# Side-chain changes in a nanobody against a Hydrotalea SCO family protein

A histidine stood on a helix at this site, offering a ring that could both pack against carbon and form hydrogen bonds. It belonged to the target, an SCO family protein from Hydrotalea, and the binder facing it was a 122-residue nanobody. Every structure and binding outcome described here was computed, not measured.

Target sequence: MKKNVSILLLLMFMNQHFIHAQEHTIYAIQQMDIEHHPMNIGKLKGQQIVVVNFLANTPNDIPFQLFFSLDTLYQQTKHAFQVILLPEKDNSPMLTDSALNHILSDMLHLPFTISASVSKYNLYDTTKNSLVRWLNNSADNRHFENEYNHADYKIYILNNKGELLSAFYEHPQINTIQLLKNIFIPNKRNDHN

Starting nanobody, numbered sequentially along the chain: QVQLQESGGGLVQPGGSLRLSCAASGFTLNDYITYWVRQAPGEGREWVSVILPNTDNTYYADSVKGRFTIARDNVKNTLYLLMDSLKSDDTAVYYCAALFVDYETDSVTEHWGQGTQVTVSS

The predicted pose of the binder on its target:
């Protein structure tokens, strides 16, 4: 009797601990890609991840220069990180996911994973495992509560274990790329001292 | 009848300049995402520059930023690419393209020119 109770308590403790760990990484998130297929985030295990959340109601909203600079950095680092593009739309978007995918994949040839668009007005989506909810809710990601609607786009940096490390919004576009360069291209000047 | 026709390519020395033109007929360029793409021998297509519909919002690939200028003349219905400080790496066939998003039918229409050769050689 005592032996069986101790084993059961250990199994309950291990199960609760395992569930808690999964809730704090991106890999448990169920998200559709822009073609409406399940997005396999689990394939990105072991890789650093950059998530770009951006408004995409019209072509004028798309941060083309950021995406070109990200692609350049992606190539320069020999694919040291992976990018997830997370488009956001308001109540009356003029772009569809099909048109947006044509622009990003066929026109620009971006090598990035593209999520299905999310609603700007459902940022606190109560749907379980929503990527936008996870990114912005500290209870889910074990990071601070992120602010919404500050800028044209927002950047999330994840480590190679799928844990959220930082989030920041675009202030000038050059500052974003320089920050990512510092993360993914080691600064050699300090080696001289 | 819808057509894009490029002109202005040619042979130029490094550091030189060229102006490419792309005349559109059968549609209004200002309603389209209009852009330049280039393809060097044995390579895939490389995006160069875009100008967005109904605005003067322009964007450039990092490899050409500060050297190339895209412009749209709505009176002449013509897209331009002004290329300065040309390098050997700029040698390619340059294509103009126009992309229309039809929000009512959820469709994309894309038109391409035939291309114009730019050769930068000593």
């Amino acid at each position: 009797m005592k032996k069986n109770v101790s084993i059961l308590l250990l199994l309950m403790f291990m199960n609760q601990h395992f569930i808690h760990a999964q809730e704090h990484t991106i890999y448990a998130i169920q998200q559709m890609d822009i073609e409406h297929h399940p997005m396999n985030i689990g394939k990105l295990k072991g890789q650093q991840i950059v998530v770009v959340n951006f408004l995409a109601n019209t072509p004028n909203d798309i941060p083309f220069q950021l995406f070109f600079s990200l692609d350049t950095l992606y190539q320069q680092t020999k694919h040291a990180f992976q990018v997830i593009l997370l488009p956001e739309k308001d109540n009356s978007p003029m772009l569809t996911d099909s048109a947006l995918n044509h622009i990003l994949s066929d026109m620009l040839h971006l090598p990035f994973t593209i999520s299905a668009s999310v609603s700007k007005y459902n940022l606190y989506d109560t749907t379980k495992n929503s990527l936008v909810r996870w990114l912005n809710n500290s209870a889910d990601n074990r990071h601070f509560e992120n602010e919404y609607n500050h800028a044209d786009y927002k950047i999330y940096i994840l480590n190679n274990k799928g844990e959220l490390l930082s989030a920041f919004y675009e202030h000038p576009q050059i500052n974003t790329i320089q920050l990512l360069k510092n993360i993914f291209i080691p600064n050699k000047r300090n080696d001289h001292n | 009848q819808v057509q894009l026709q490029e002109s202005g390519g040619g042979l130029v020395q490094p550091g030189g300049s060229l102006r490419l033109s792309c005349a559109a007929s059968g549609f209004t360029l200002n309603d389209y995402i209009t852009y330049w793409v280039r393809q060097a021998p044995g390579e895939g297509r490389e995006w160069v520059s875009v100008i967005l519909p109904n605005t003067d919002n322009t964007y450039y690939a990092d490899s050409v930023k500060g050297r190339f200028t895209i412009a749209r003349d709505n009176v002449k219905n013509t897209l331009y690419l002004l290329m300065d400080s040309l390098k050997s790496d700029d040698t390619a066939v340059y294509y103009c393209a126009a992309l229309f998003v039809d929000y009512e039918t959820d469709s994309v229409t894309e038109h391409w020119g035939q291309g114009t050769q730019v050769t930068v050689s000593s």

In the starting model, that histidine, target H102, lay against L99 and V108 of the binder's CDR3 and hydrogen-bonded to binder E110. CDR3 also reached the target loop from M94 to T96. CDR1 covered target P59, I103 and M107, while CDR2 and framework W47 lay along target N60, F64, Q65 and F68. Each trial altered the best design so far, called the parent.

## Trial 1: Y103S

With Y103S installed, the nanobody was predicted to be an inferior binder. This CDR3 tyrosine had rested on target M94 and L95, and with serine the model found no reliable pose. Serine was probably too small to cover those nonpolar side chains.

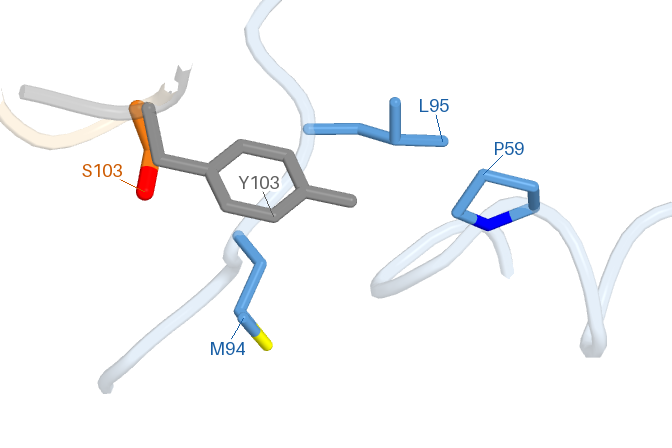
Y103S laid onto the parent's pose near target P59, M94 and L95, with the old side chain gray, the new one orange and target residues blue. Here and below, any dashes link polar atoms that lie close in one sampled model; the text counts only contacts that most of the models share.

## Trial 2: Y59L

Y59L probably made a worse binder, by the prediction. In CDR2, the tyrosine had lain against target F64 and Q65, whereas the leucine variant could not be placed with confidence. In this parent, the ring may have supplied a reach that leucine lacked.

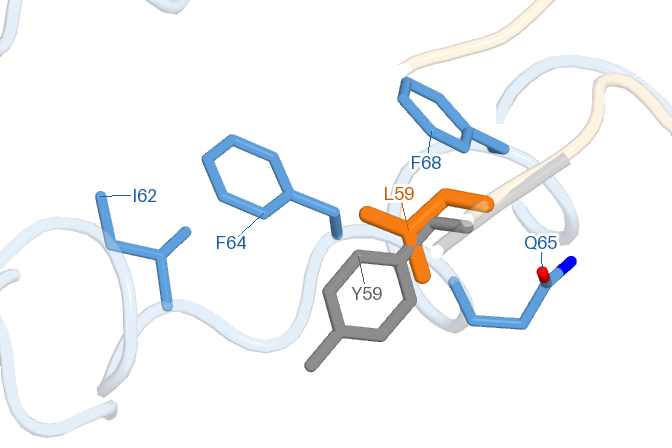
Y59L beside target I62, F64, Q65 and F68.

## Trial 3: L52F

When L52F was tried, modelled binding dropped. The CDR2 leucine had fitted against target N60 and F64, and phenylalanine left the pose uncertain. Both side chains are hydrophobic, so the likelier problem was the ring's size and shape.

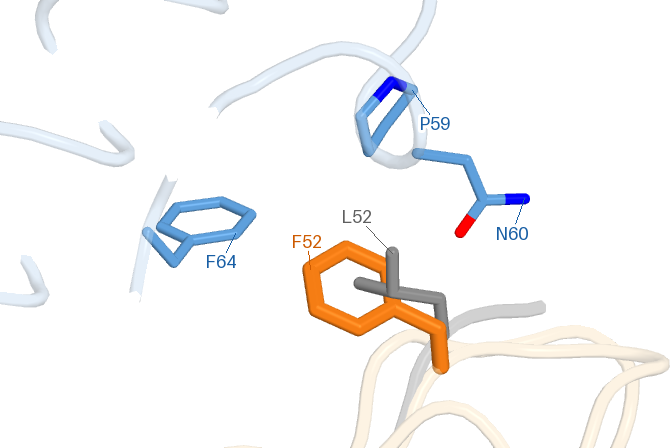
L52F with target P59, N60 and F64.

## Trial 4: Y103W

The Y103W variant looked like a worse binder than the parent in the model. No dependable pose replaced the tyrosine's packing on target M94 and L95. With both a smaller and a larger residue disfavored, the loop seemed to suit tyrosine's particular shape.

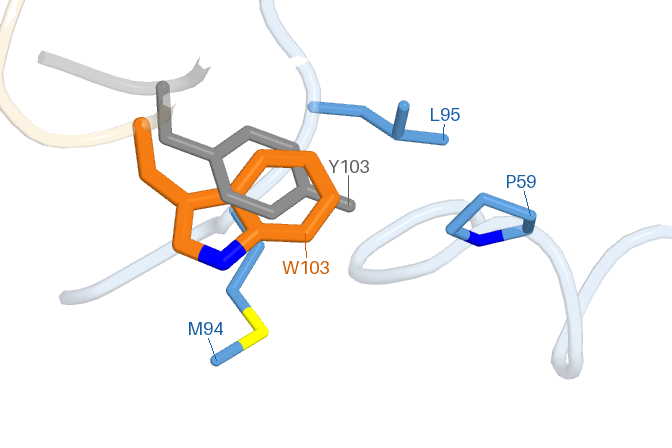
Y103W near target P59, M94 and L95.

## Trial 5: E110L

E110L likely made the binder tighter, as computed, and the variant became the parent. The CDR3 glutamate had hydrogen-bonded to target H102, yet leucine made no lasting target contact. The contacts did not explain the gain, though glutamate may have paid more in lost water and flexibility than its bond returned.

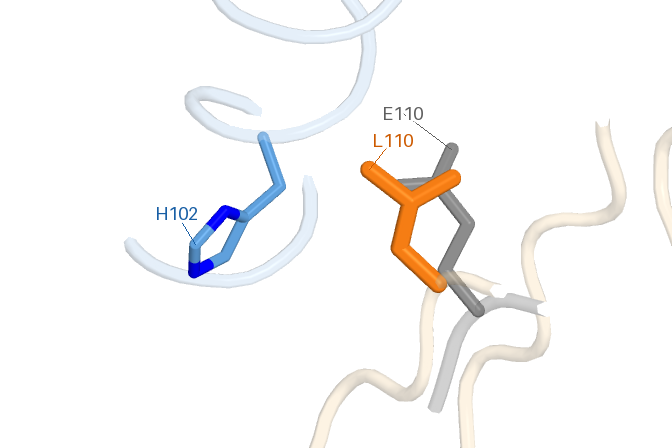
E110L and target H102.

## Trial 6: T55S and L110D

The predicted outcome of T55S with L110D was a large improvement, and both were carried forward. In CDR2, T55 had only grazed target N60, whereas serine hydrogen-bonded to it. In CDR3, aspartate restored a hydrogen bond to target H102 and also packed against it.

Nearby, binder L52 and P53 gained packing on target P59, and the P53 backbone bonded to target N60. Binder I33 lost target M107, and binder Y103 lost target L95. Compact polar side chains may have let both loops seat better, but the gain could not be assigned to either change alone.

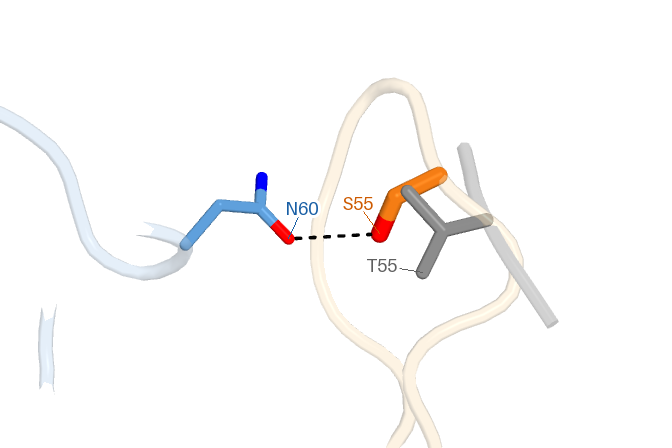
T55S beside target N60.

## Trial 7: Y59L

Installed in this parent, Y59L gave a superior predicted binder and was kept. The tyrosine now lay on target F64 and F68, and leucine held both contacts, although binder D106 lost its packing on target T96.

The same change had lost in trial 2, when the tyrosine's partners were target F64 and Q65. Plausibly, the intervening changes had settled this position against a more purely hydrophobic surface, where leucine fitted well. The value of a substitution depended on its parent.

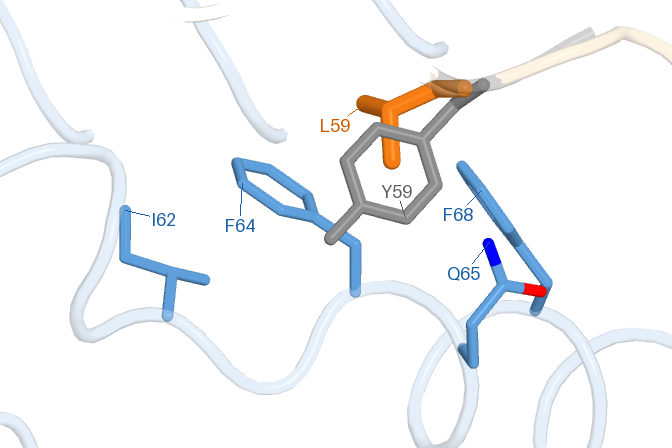
Y59L among target I62, F64, Q65 and F68.

## Trial 8: S55F and L99I

S55F with L99I probably made a much worse binder, according to the model. Binder S55 had bonded to target N60, binder L99 had leaned on target H102, and the variant had no trustworthy pose. Phenylalanine removed a hydroxyl and added bulk, while isoleucine moved a branch toward the backbone. Either could have been responsible.

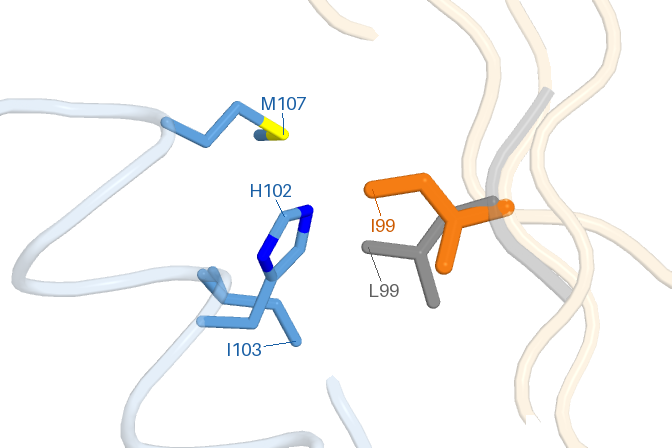
L99I laid onto the parent's pose, with target H102, I103 and M107.

## Trial 9: S55D

S55D was tried, and predicted binding fell sharply. Serine's hydrogen bond to target N60 gave way to a glancing contact, and the pose shifted. Aspartate is larger, charged and normally unable to donate a hydrogen bond, which suggested that polarity alone was not enough here.

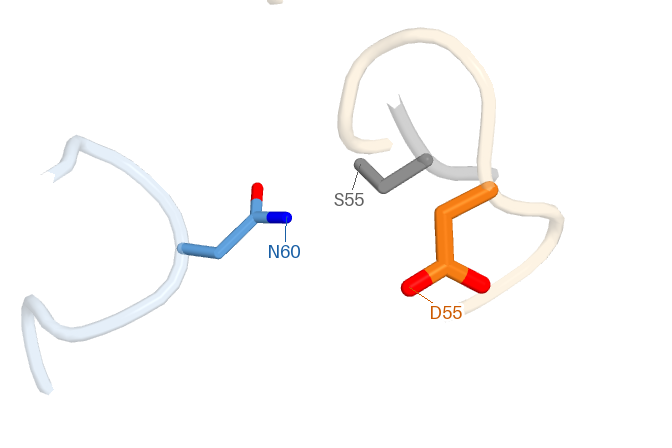
S55D next to target N60.

## Trial 10: L99H

The L99H variant looked like a far worse binder than the parent in the prediction. Leucine had packed against target H102, and with histidine no convincing complex emerged. A polar ring was probably a poor substitute for that aliphatic surface.

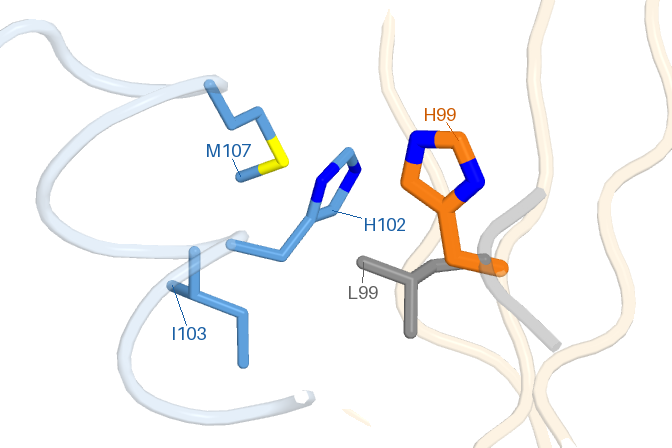
L99H laid onto the parent's pose near target H102, I103 and M107.

## Trial 11: V50W and D106G

V50W and D106G together were expected to make the binder much looser. V50 in CDR2 had just brushed target M107, while D106 in CDR3 had hydrogen-bonded to target T96 and S98. The variant could not be reliably positioned. Tryptophan may have crowded the interface and glycine removed the bonding side chain, but their effects were not separated.

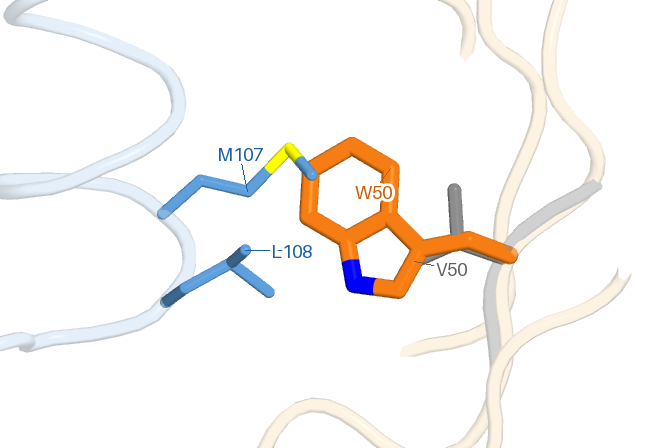
V50W laid onto the parent's pose beside target M107 and L108.

## Trial 12: N57Y

The computed outcome of N57Y was a large loss. This CDR2 asparagine had been another hydrogen-bond partner of target N60, and tyrosine left the pose in doubt. Its long ring probably could not put a polar group where the small amide had been.

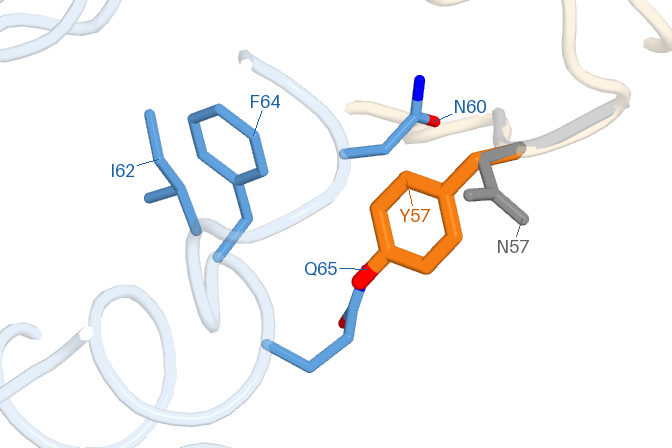
N57Y laid onto the parent's pose, with target N60, I62, F64 and Q65.

## Trial 13: P53A

With P53A installed, the nanobody was predicted to be a far inferior binder. Alanine kept the backbone hydrogen bond to target N60 but lost the packing on target P59, and the pose moved. The proline ring may have served both as a contact surface and as a brace for CDR2.

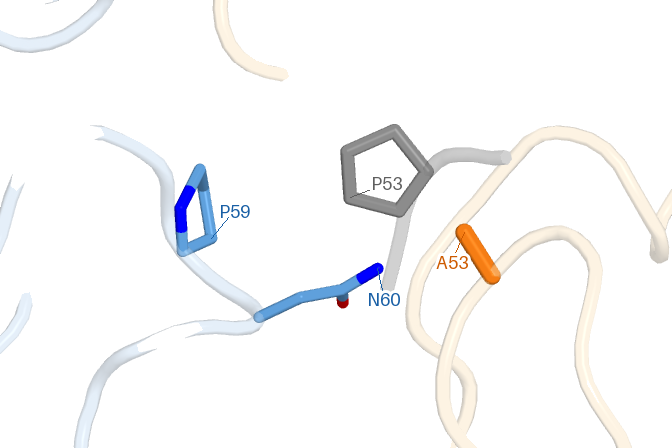
P53A beside target P59 and N60.

## Trial 14: D106E

D106E probably gave a worse binder, as modelled. Aspartate had hydrogen-bonded to target T96 and S98, whereas glutamate made only a backbone bond to S98. The charge was unchanged, so the extra methylene had likely carried the carboxylate out of register.

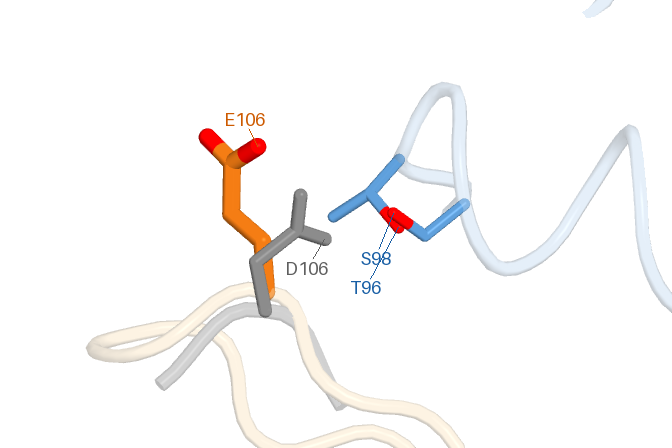
D106E with target T96 and S98.

## Trial 15: L59I and D106P

When L59I and D106P were tried together, computed binding dropped steeply. Isoleucine kept target F64 and F68 and added target L108, and binder L99 gained target I103. Proline, however, lost the bonds to target T96 and S98 and made no stable contact. That loss was a plausible cause given trial 14, though neither change was tested alone.

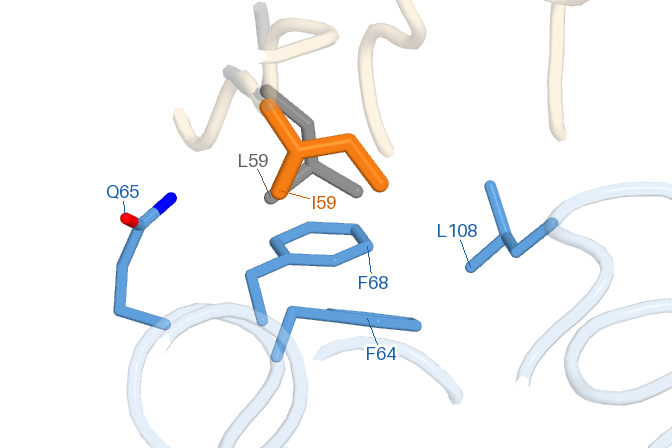
L59I among target F64, Q65, F68 and L108.

## Trial 16: I33Y and V108Y

The variant with I33Y and V108Y looked like a much worse binder in the model. I33 in CDR1 had touched target P59 and I103, and V108 in CDR3 had touched target S98, A99 and H102. No credible pose remained, perhaps because one or both tyrosines were too bulky to lie against the helices.

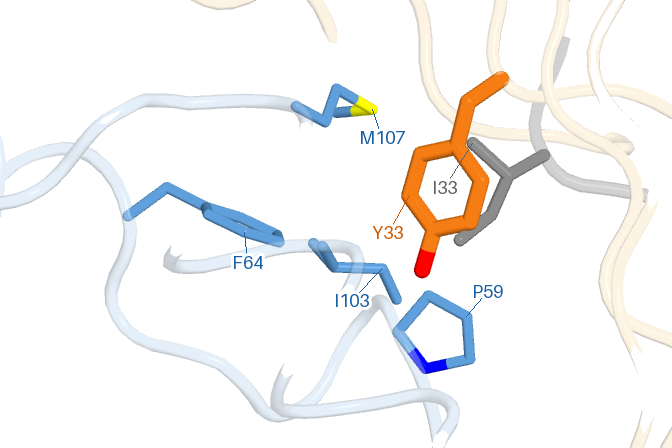
I33Y near target P59, F64, I103 and M107.

## Trial 17: L59A

L59A was predicted to make the binder far looser than the parent. Alanine still touched target F64 and F68 and added Q65. Binder V50, L99 and Y103 gained target F68, I103 and L95, respectively, but binder I33 lost target I103, and binder L52 and P53 both lost target P59. The interface seemed to have rearranged around the missing bulk at the expense of more useful packing.

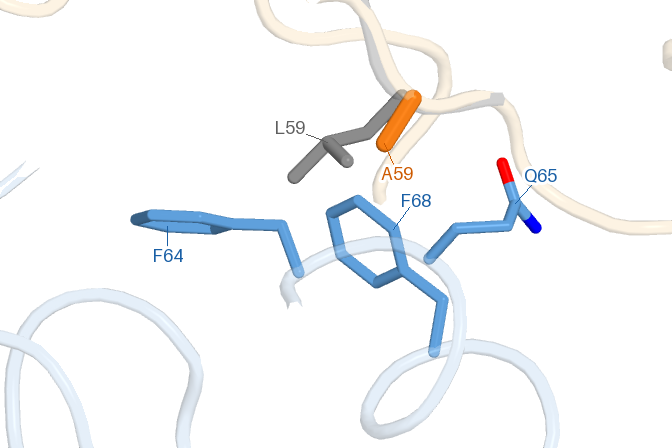
L59A with target F64, Q65 and F68, the parent laid onto the new pose.

## The final design

The best design was the one from trial 7, carrying T55S, Y59L and E110D relative to the start. It was predicted to bind far better than the starting nanobody, and its interface was modelled with confidence.

Final sequence: QVQLQESGGGLVQPGGSLRLSCAASGFTLNDYITYWVRQAPGEGREWVSVILPNSDNTLYADSVKGRFTIARDNVKNTLYLLMDSLKSDDTAVYYCAALFVDYETDSVTDHWGQGTQVTVSS

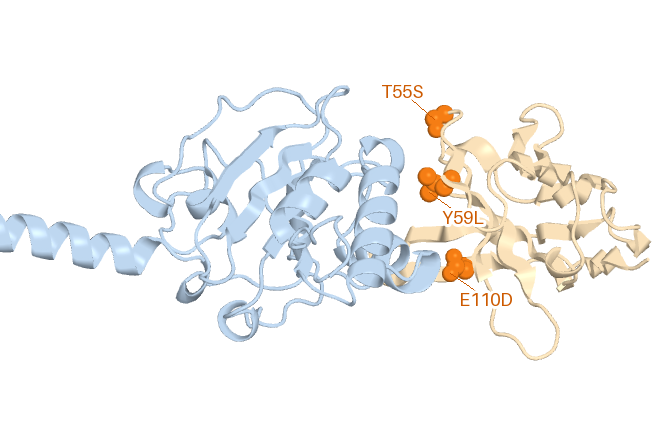
The whole final complex, with the target pale blue, the binder pale orange and side chains that differ from the start as orange spheres.

## What this target wants from a binder

The predictions favored compact, well-placed polar groups at three places. Target N60 took hydrogen bonds from binder S55, N57 and the P53 backbone. Target T96 and S98 paired with binder D106, where even glutamate fared worse. Target H102 paired with binder D110, although the benefit of that aspartate was seen only together with S55.

Around these bonds, the models favored mostly medium-sized hydrophobic side chains. Binder I33, L52 and P53 gathered on target P59, binder L99 and V108 met target H102, and binder L59 suited target F64 and F68 once S55 and D110 were present. The existing aromatics completed the surface, with binder Y35 on target M107, binder W47 on target F68 and L108, and binder Y103 packing on target M94 and T96 while bonding to the M94 backbone.

The predictions argued against introducing new aromatic rings, since every variant that did so lost, whether the change came alone or in a pair. They also disfavored trimming binder P53, L59 or Y103 to a small residue, and disturbing the hydrogen bonds to target N60, T96 and S98.